# Fitting a minibinder to a DUF6314 protein

How does a binder cover a surface where oily and charged side chains lie side by side? Burying nonpolar groups is favorable, but burying a charge without a partner is costly. The target, a DUF6314 domain-containing protein from a Solirubrobacterales bacterium, presents this problem on its β-strands and neighboring loops.

Target sequence: MTVDPVTYFPGKWTFERKIRDRLAMVDGKAHGTATFTIEGGGLRWLESARLEIGEADTRASRELWIRPDPSVSSGWRVHFDDGRPFHPLELGDGEPEVTHPCRDDLYEGSIAIDGENLFRTSWTVRGPRKDQSIETTYRRISESGSPGLYLTDSRKEI

Starting binder: MIRIRAEGDNVIIEVNGRTIIVPRDASSVEFEVDGVRLEISPAALYFLIDIRDRLRGRLDDRELWRSFLRLLFGHDVPE

Computed backbone of the complex, before any changes:
Amino acid sequence: MTVDPVTYFPGKWTFERKIRDRLAMVDGKAHGTATFTIEGGGLRWLESARLEIGEADTRASRELWIRPDPSVSSGWRVHFDDGRPFHPLELGDGEPEVTHPCRDDLYEGSIAIDGENLFRTSWTVRGPRKDQSIETTYRRISESGSPGLYLTDSRKEI
Amino acid sequence: MIRIRAEGDNVIIEVNGRTIIVPRDASSVEFEVDGVRLEISPAALYFLIDIRDRLRGRLDDRELWRSFLRLLFGHDVPE
């Protein structure tokens, strides 16, 4: 099943994030909103997050971009807001793969589509100075008059 | 580069050649680092200082902030 990002993601989403840092022995939660907007042949991905660890509270916003990339099998790549490439957009594929050639770190992630109104991300990073797990569930905000979306599972290729 | 430390009743944030002084009784402070706009409580700043002190020799200020931002944004961050 193949998901077309410019058909699936546009709109507003709420998210809940569970975080664990095993080096610092910390568990925490974040929540917020994500907005995907069609711009320039791709998607602008804005997040506004609130991280809560005990009484510690931090709010931030950040921007990612999903851009066409014919060198990637899915045809899409995530970019940072300064234009640097980040990772291929692999949807419905539970296979973690992160290539960061610096040092001994291993960064693994997945993005899994679960119906028209829900997707999840999972990221782990392990290295001499880091040991973190981050799991996020995104749920589409249903607004009056929103059209339905077509969903194609990108994991089905054999 | 960002650095944080406690000094008396204040937290001192040094970022991109600027110094921000955060009193312990402040509500929250806003600043920008590497294109990211943050609103952070004094409790969160002291929490980060505590983590760094517990893990001294294993984390410096750069690694502390990158680790914190990964948790906040749910993905790796650029150097």

All structures and binding effects here are computed, not measured, and may be mistaken.

The 79-residue binder meets the target with its fifth strand, two helices and a C-terminal tail. Each round edits the binder and compares the result with the parent, the best design so far.

## Round 1: L72F and H75K

Problem: Do L72F and H75K damage the interface?

Solution: Yes, predicted binding suffers. On helix 2, Phe72 keeps leucine's contacts with target Leu51 and Ala60 and spreads onto Thr58 and Arg59. In the tail, Lys75 trades histidine's contacts with target Leu64 and Phe86 for His87 and Trp123. Binder Ser41 loses its hydrogen bonds to target Asp57, so the bulky ring may be crowding the adjacent strand pairing. The parent stays.

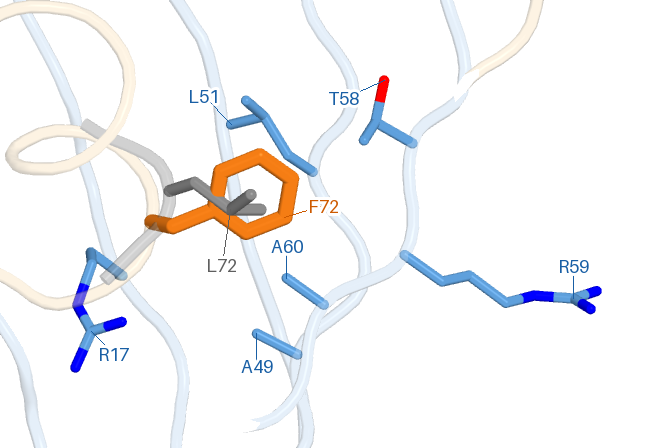
L72F beside target Leu51, Thr58, Arg59 and Ala60, with the old side chain gray, the new one orange and target residues blue. In every panel, a dashed line is a polar contact in that particular model; the text goes by what most predictions agree on, which may be fewer bonds.

## Round 2: L71M and L72I

Problem: Do L71M and L72I confer improved recognition of the target?

Solution: Yes, predicted recognition improves. On helix 2, Met71 keeps target Ile19 but leaves Gln132 and Ile134 for Asp21 and Leu51. Ile72 preserves leucine's packing on target Leu51 and Ala60 and its backbone hydrogen bond to Arg17. Flexible methionine and branched isoleucine may fit this largely nonpolar patch better, though their contributions cannot be separated. Both edits carry forward.

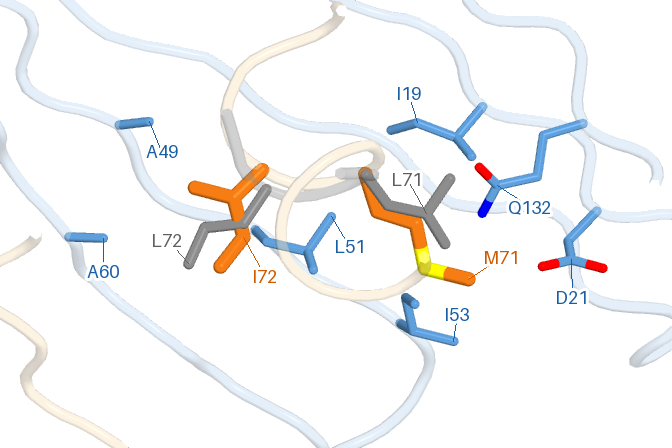
L71M and L72I among target Ile19, Asp21, Leu51, Ala60 and Gln132.

## Round 3: I72Q and H75A

Problem: True or false: the I72Q/H75A variant and the parent bind about equally.

Solution: False; the variant is predicted to bind worse. Gln72 hydrogen-bonds to the target backbone at Ala49 and Thr58 but abandons Leu51. Ala75 loses histidine's hydrogen bond to target Arg62 and its packing on Phe86 and Trp123. Binder Ser41 again lets go of target Asp57. The new polar bonds apparently cannot repay these losses, and the parent stays.

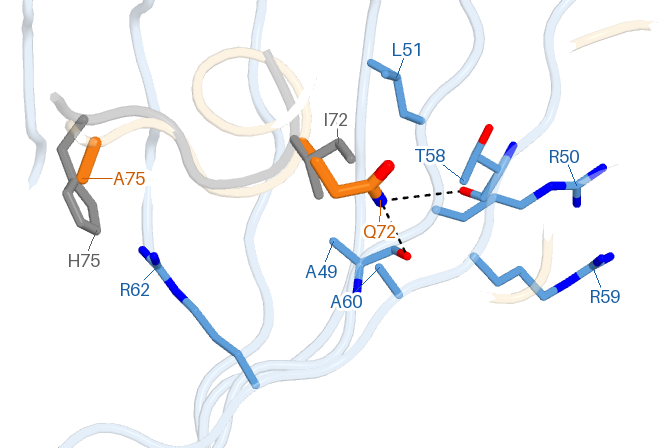
I72Q and H75A with target Ala49, Leu51, Thr58, Ala60 and Arg62.

## Round 4: A44M and F47L

Problem: Do A44M and F47L disrupt association with the target?

Solution: No, the prediction favors association. On helix 1, Ala44 touches only target Ala56, whereas Met44 also reaches Leu51, Ile53 and Asp57. Leu47 keeps target Ile53 while giving up the ring's contacts with Val26 and Ala56. One side chain grows as its neighbor a turn away shrinks, plausibly filling the space better. Both edits carry forward.

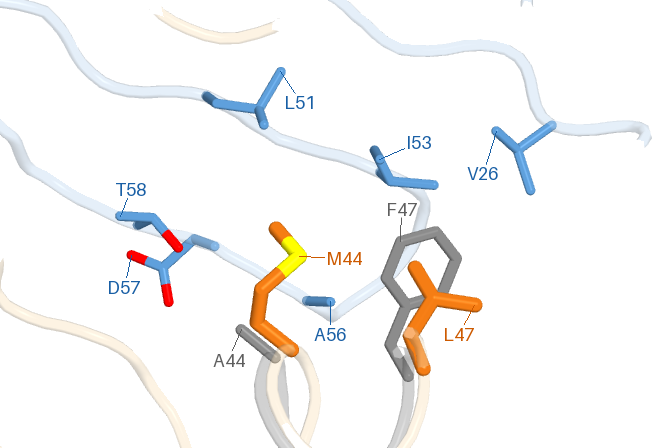
A44M and F47L against target Val26, Leu51, Ile53, Ala56 and Asp57.

## Round 5: A43K and D60T

Problem: Would you expect A43K and D60T to damage the interface?

Solution: No, binding likely holds. On helix 1, Lys43 keeps alanine's contact with target Ala56 and adds a salt bridge to Glu55, which may be worth little if water competes for both charges. Binder loop position 60 has no lasting contact either way. The parent stays.

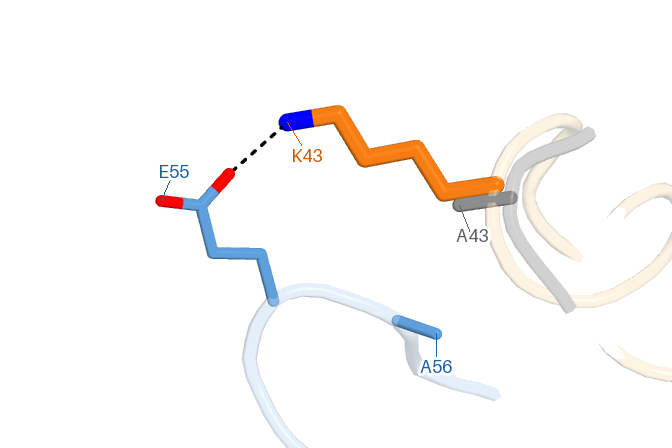
A43K next to target Glu55 and Ala56.

## Round 6: R56E and H75Q

Problem: Do R56E and H75Q improve recognition?

Solution: No, predicted recognition is about the same. Binder position 56 reverses charge in a loop that stays clear of the target. Gln75 keeps target Trp123, adds Phe86, and replaces a backbone hydrogen bond to Arg62 with a hydrogen bond to His87. The parent stays.

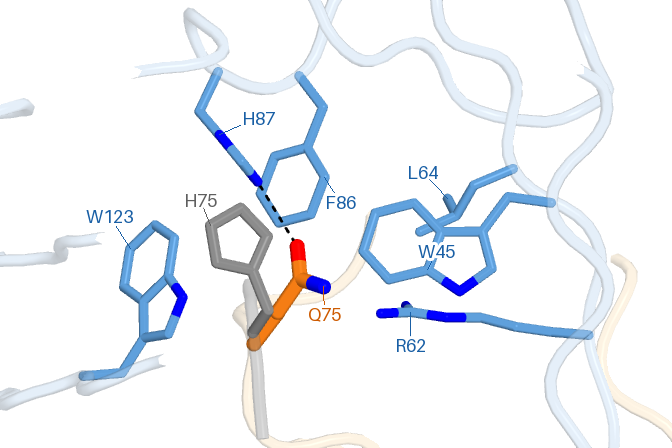
H75Q near target Arg62, Phe86, His87 and Trp123.

## Round 7: R62D and P78L

Problem: True or false: the R62D/P78L variant binds about as well as the parent.

Solution: True, according to the prediction. On helix 2, Asp62 removes a positive charge near target Arg103 but finds no partner. In the tail, Leu78 rests on target His100 instead of proline's Tyr107, apparently an even exchange. The parent stays.

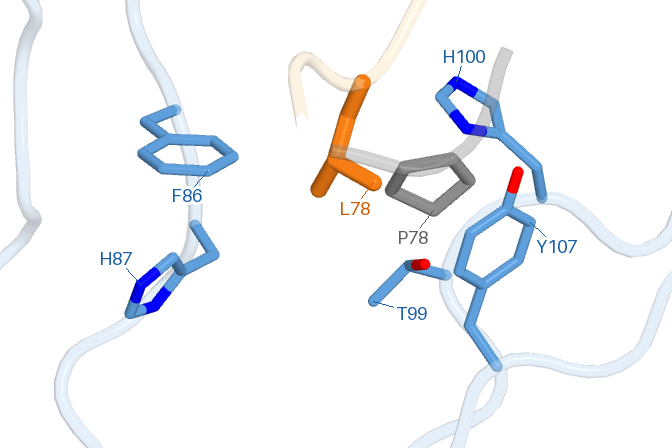
P78L near target His100 and Tyr107, with the old binder overlaid on the new pose.

## Round 8: I40H and P78M

Problem: Do I40H and P78M disrupt association?

Solution: Yes, modelled association weakens. On strand 5, Ile40 only grazes the target, while His40 packs against Thr58 and hydrogen-bonds to it. Met78 loses target Tyr107 and settles nowhere. Burying a polar ring may carry a cost, but the contacts give no clear explanation. The parent stays.

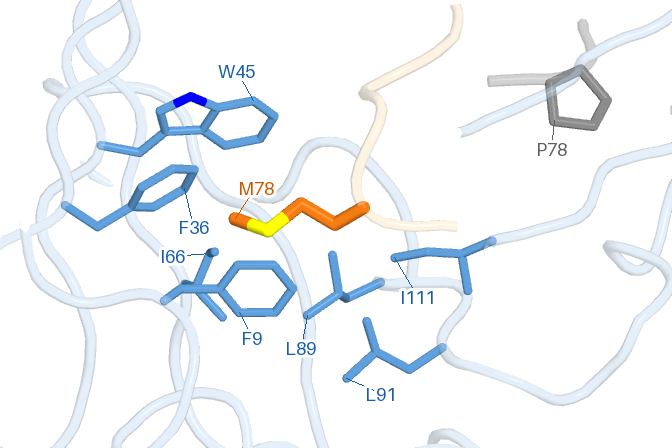
P78M with target Trp45, Leu89, Leu91 and Ile111, the old binder overlaid on the new pose.

## Round 9: L38V and P78K

Problem: Do L38V and P78K damage the interface?

Solution: No, binding is expected to hold. On strand 5, the shorter Val38 loosens leucine's contact with target Ala60. Lys78 moves from target Tyr107 to Phe80 and Phe86, where the like charge of nearby Arg84 may offset its packing. The parent stays.

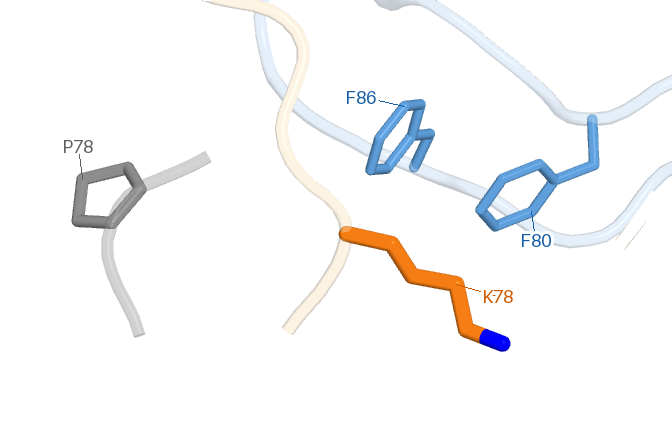
P78K beside target Phe80 and Phe86, with the old binder overlaid on the new pose.

## Round 10: F73Y and E79I

Problem: Do F73Y and E79I confer improved recognition?

Solution: No, computed recognition barely changes. At the end of helix 2, Tyr73 keeps target Arg62 but shifts from Glu47, Ala60 and Ser61 toward Leu64. Its backbone hydrogen bond moves from target Arg17 to Arg62. Ile79 drops the tail's salt bridge to target Arg103, which therefore seems dispensable. The parent stays.

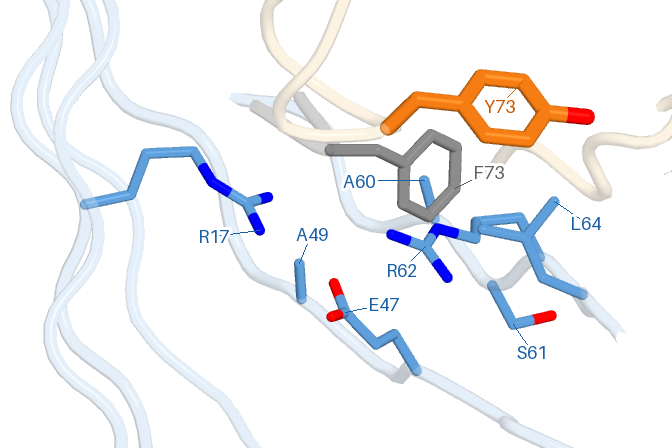
F73Y among target Arg17, Glu47, Ala60, Arg62 and Leu64.

## Round 11: E63K and H75S

Problem: True or false: the E63K/H75S variant and the parent bind about equally.

Solution: True, in the model. On helix 2, Lys63 forfeits glutamate's salt bridge to target Lys130 and only brushes Arg129. Ser75 hydrogen-bonds to target Arg62, keeps Trp123 and adds Phe86, so a small polar residue can apparently serve here. The parent stays.

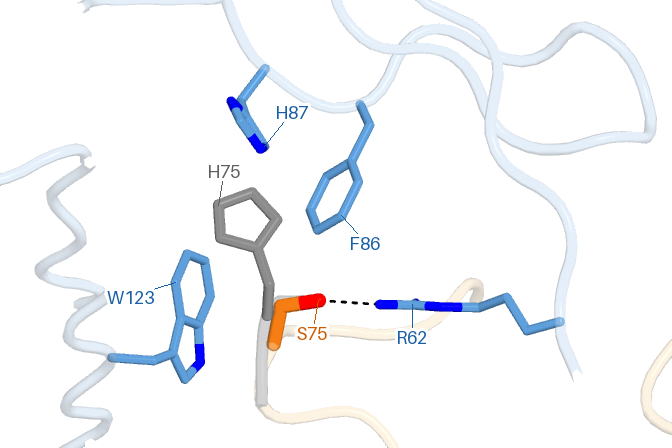
H75S with target Arg62, Phe86, His87 and Trp123.

## Round 12: G74P and P78V

Problem: Do G74P and P78V disrupt association?

Solution: No, predicted association is essentially unaffected. At the start of the tail, Pro74 packs against target Arg17, Trp123 and Ile134, which glycine only skims. However, binder Phe73 loses its backbone hydrogen bond to target Arg17, and Val78 loosens the contact with Tyr107. Gains and losses may cancel. The parent stays.

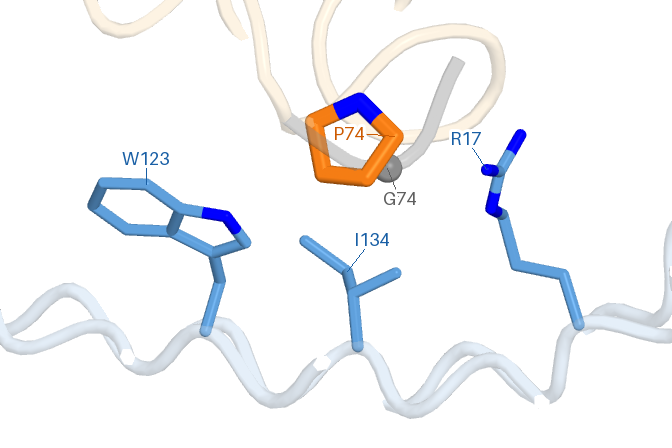
G74P against target Arg17, Trp123 and Ile134.

## Round 13: E63N and F73W

Problem: Would E63N and F73W damage the interface?

Solution: No, binding likely holds. Neutral Asn63 gives up the salt bridge to target Lys130. Trp73 keeps all of phenylalanine's contacts and adds target Ala49, suggesting room for a larger ring but little reward. The parent stays.

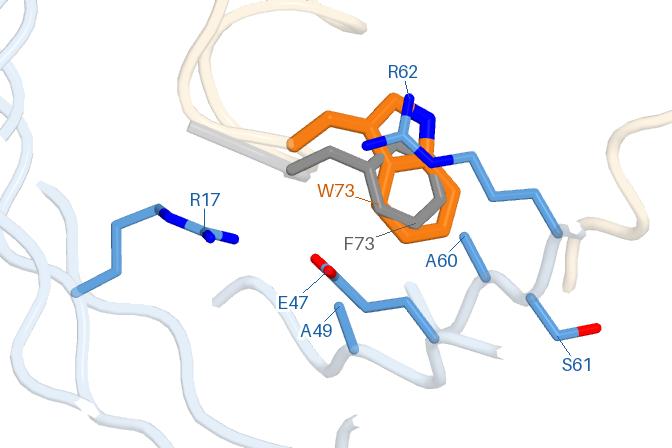
F73W with target Arg17, Glu47, Ala49, Ala60 and Arg62.

## Round 14: F68L and D76E

Problem: Do F68L and D76E improve recognition?

Solution: No, predicted recognition stays level. On helix 2, Leu68 loses most of the ring's packing on target Leu51 and Thr58. In the tail, Asp76 only grazes target Phe86, while the longer Glu76 packs on Tyr107 and hydrogen-bonds to it, perhaps compensating. The parent stays.

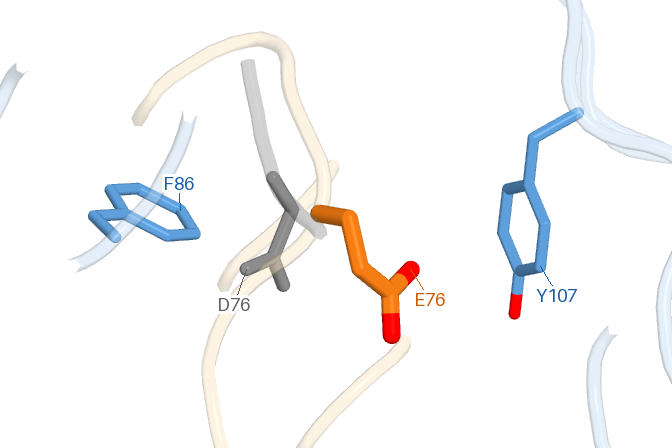
D76E beside target Phe86 and Tyr107.

## Round 15: V36E and L47F

Problem: True or false: the V36E/L47F variant matches the parent in binding.

Solution: False; its predicted binding is worse. On strand 5, Glu36 packs on target Arg62 as valine does, but forms no salt bridge. Phe47 keeps target Ile53 and regains Val26. An unpaired charge, or a ring crowding binder Met44, could be responsible; the contacts do not settle it. The parent stays.

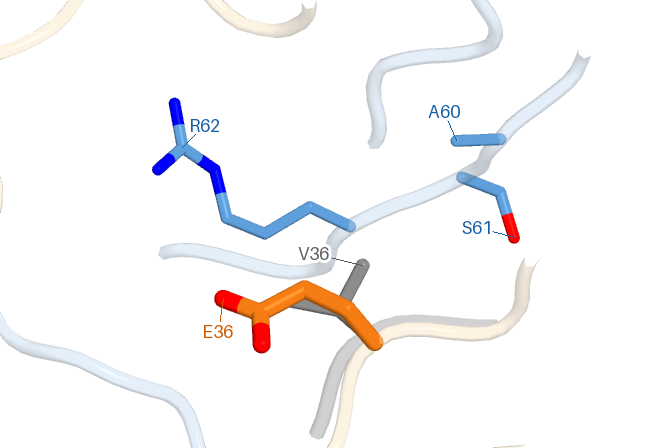
V36E alongside target Ala60, Ser61 and Arg62.

## Round 16: E63V and E79R

Problem: Do E63V and E79R disrupt association?

Solution: No, modelled association is about the same. Val63 touches target Arg129 and Lys130 without a salt bridge. Arg79 turns attraction to target Arg103 into a meeting of like charges. Neither charge pair appears to contribute much, and the parent stays.

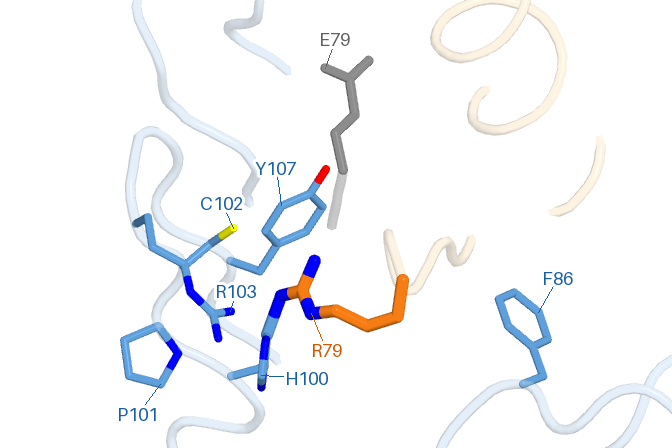
E79R near target Cys102 and Arg103, with the old binder overlaid on the new pose.

## Round 17: G35D and R62K

Problem: Do G35D and R62K damage the interface?

Solution: No, binding is predicted to hold. In the loop before strand 5, glycine scarcely meets the target, whereas Asp35 lies near the like charges of target Asp81 and Asp82. Lys62 no longer approaches target Arg103, so one repulsion may simply replace another. The parent stays.

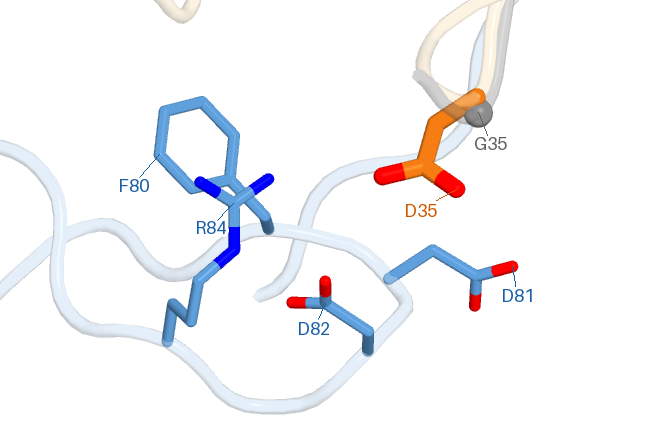
G35D near target Phe80, Asp81, Asp82 and Arg84.

## Round 18: H75Q and P78R

Problem: Do H75Q and P78R confer improved recognition?

Solution: Yes, predicted recognition improves. Gln75 again packs on target Phe86 and Trp123 and hydrogen-bonds to His87. Arg78 leaves target Tyr107 to lie against Phe80 and form salt bridges with Asp81 and Asp82. Since H75Q brings no gain in round 6, arginine is the likelier contributor, although neither edit is tested alone. Its broad charged group may suit this acidic loop better than lysine, which makes no such bridges in round 9. Both edits carry forward.

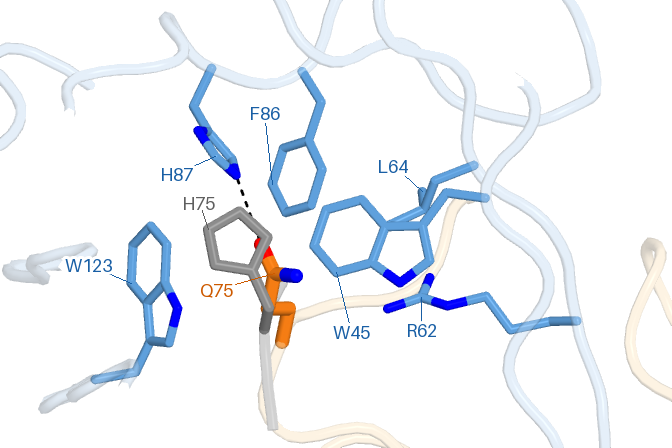
H75Q among target Arg62, Phe86, His87 and Trp123.

## The resulting design

The best design combines A44M, F47L, L71M, L72I, H75Q and P78R. Its predicted binding is far better than the starting binder's, and its interface is modelled with confidence.

Final binder: MIRIRAEGDNVIIEVNGRTIIVPRDASSVEFEVDGVRLEISPAMLYLLIDIRDRLRGRLDDRELWRSFLRMIFGQDVRE

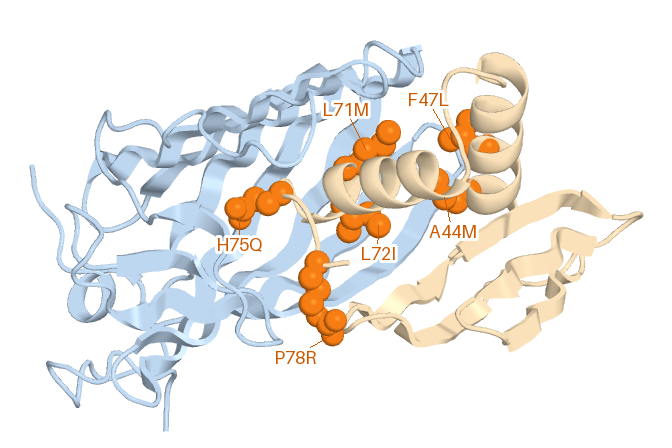
The final complex, with the target pale blue, the binder pale orange and the changed side chains as orange spheres.

## What this target wants from a binder

The predictions favor nonpolar packing around target Ile19, Leu51, Ile53 and Ala60, supplied by binder Met44, Leu47, Met71 and Ile72. Binder position 73 accepts any of the aromatic rings tried. Alongside, binder Arg37, Glu39 and Ser41 pair through the backbone with target Ser61, Arg59 and Asp57, and that pairing looks worth preserving.

In the tail, the predictions favor an uncharged polar residue at binder position 75, against target Phe86 and Trp123, together with arginine at 78, facing target Asp81 and Asp82. Charge at binder positions 43, 62, 63 and 79 seems to matter little.

The predictions argue against an aromatic or polar residue at binder position 72. Lysine or alanine at 75, His40 with Met78, and Glu36 with Phe47 also deserve caution. Each of these warnings comes from paired edits, so none pins the loss on a single residue.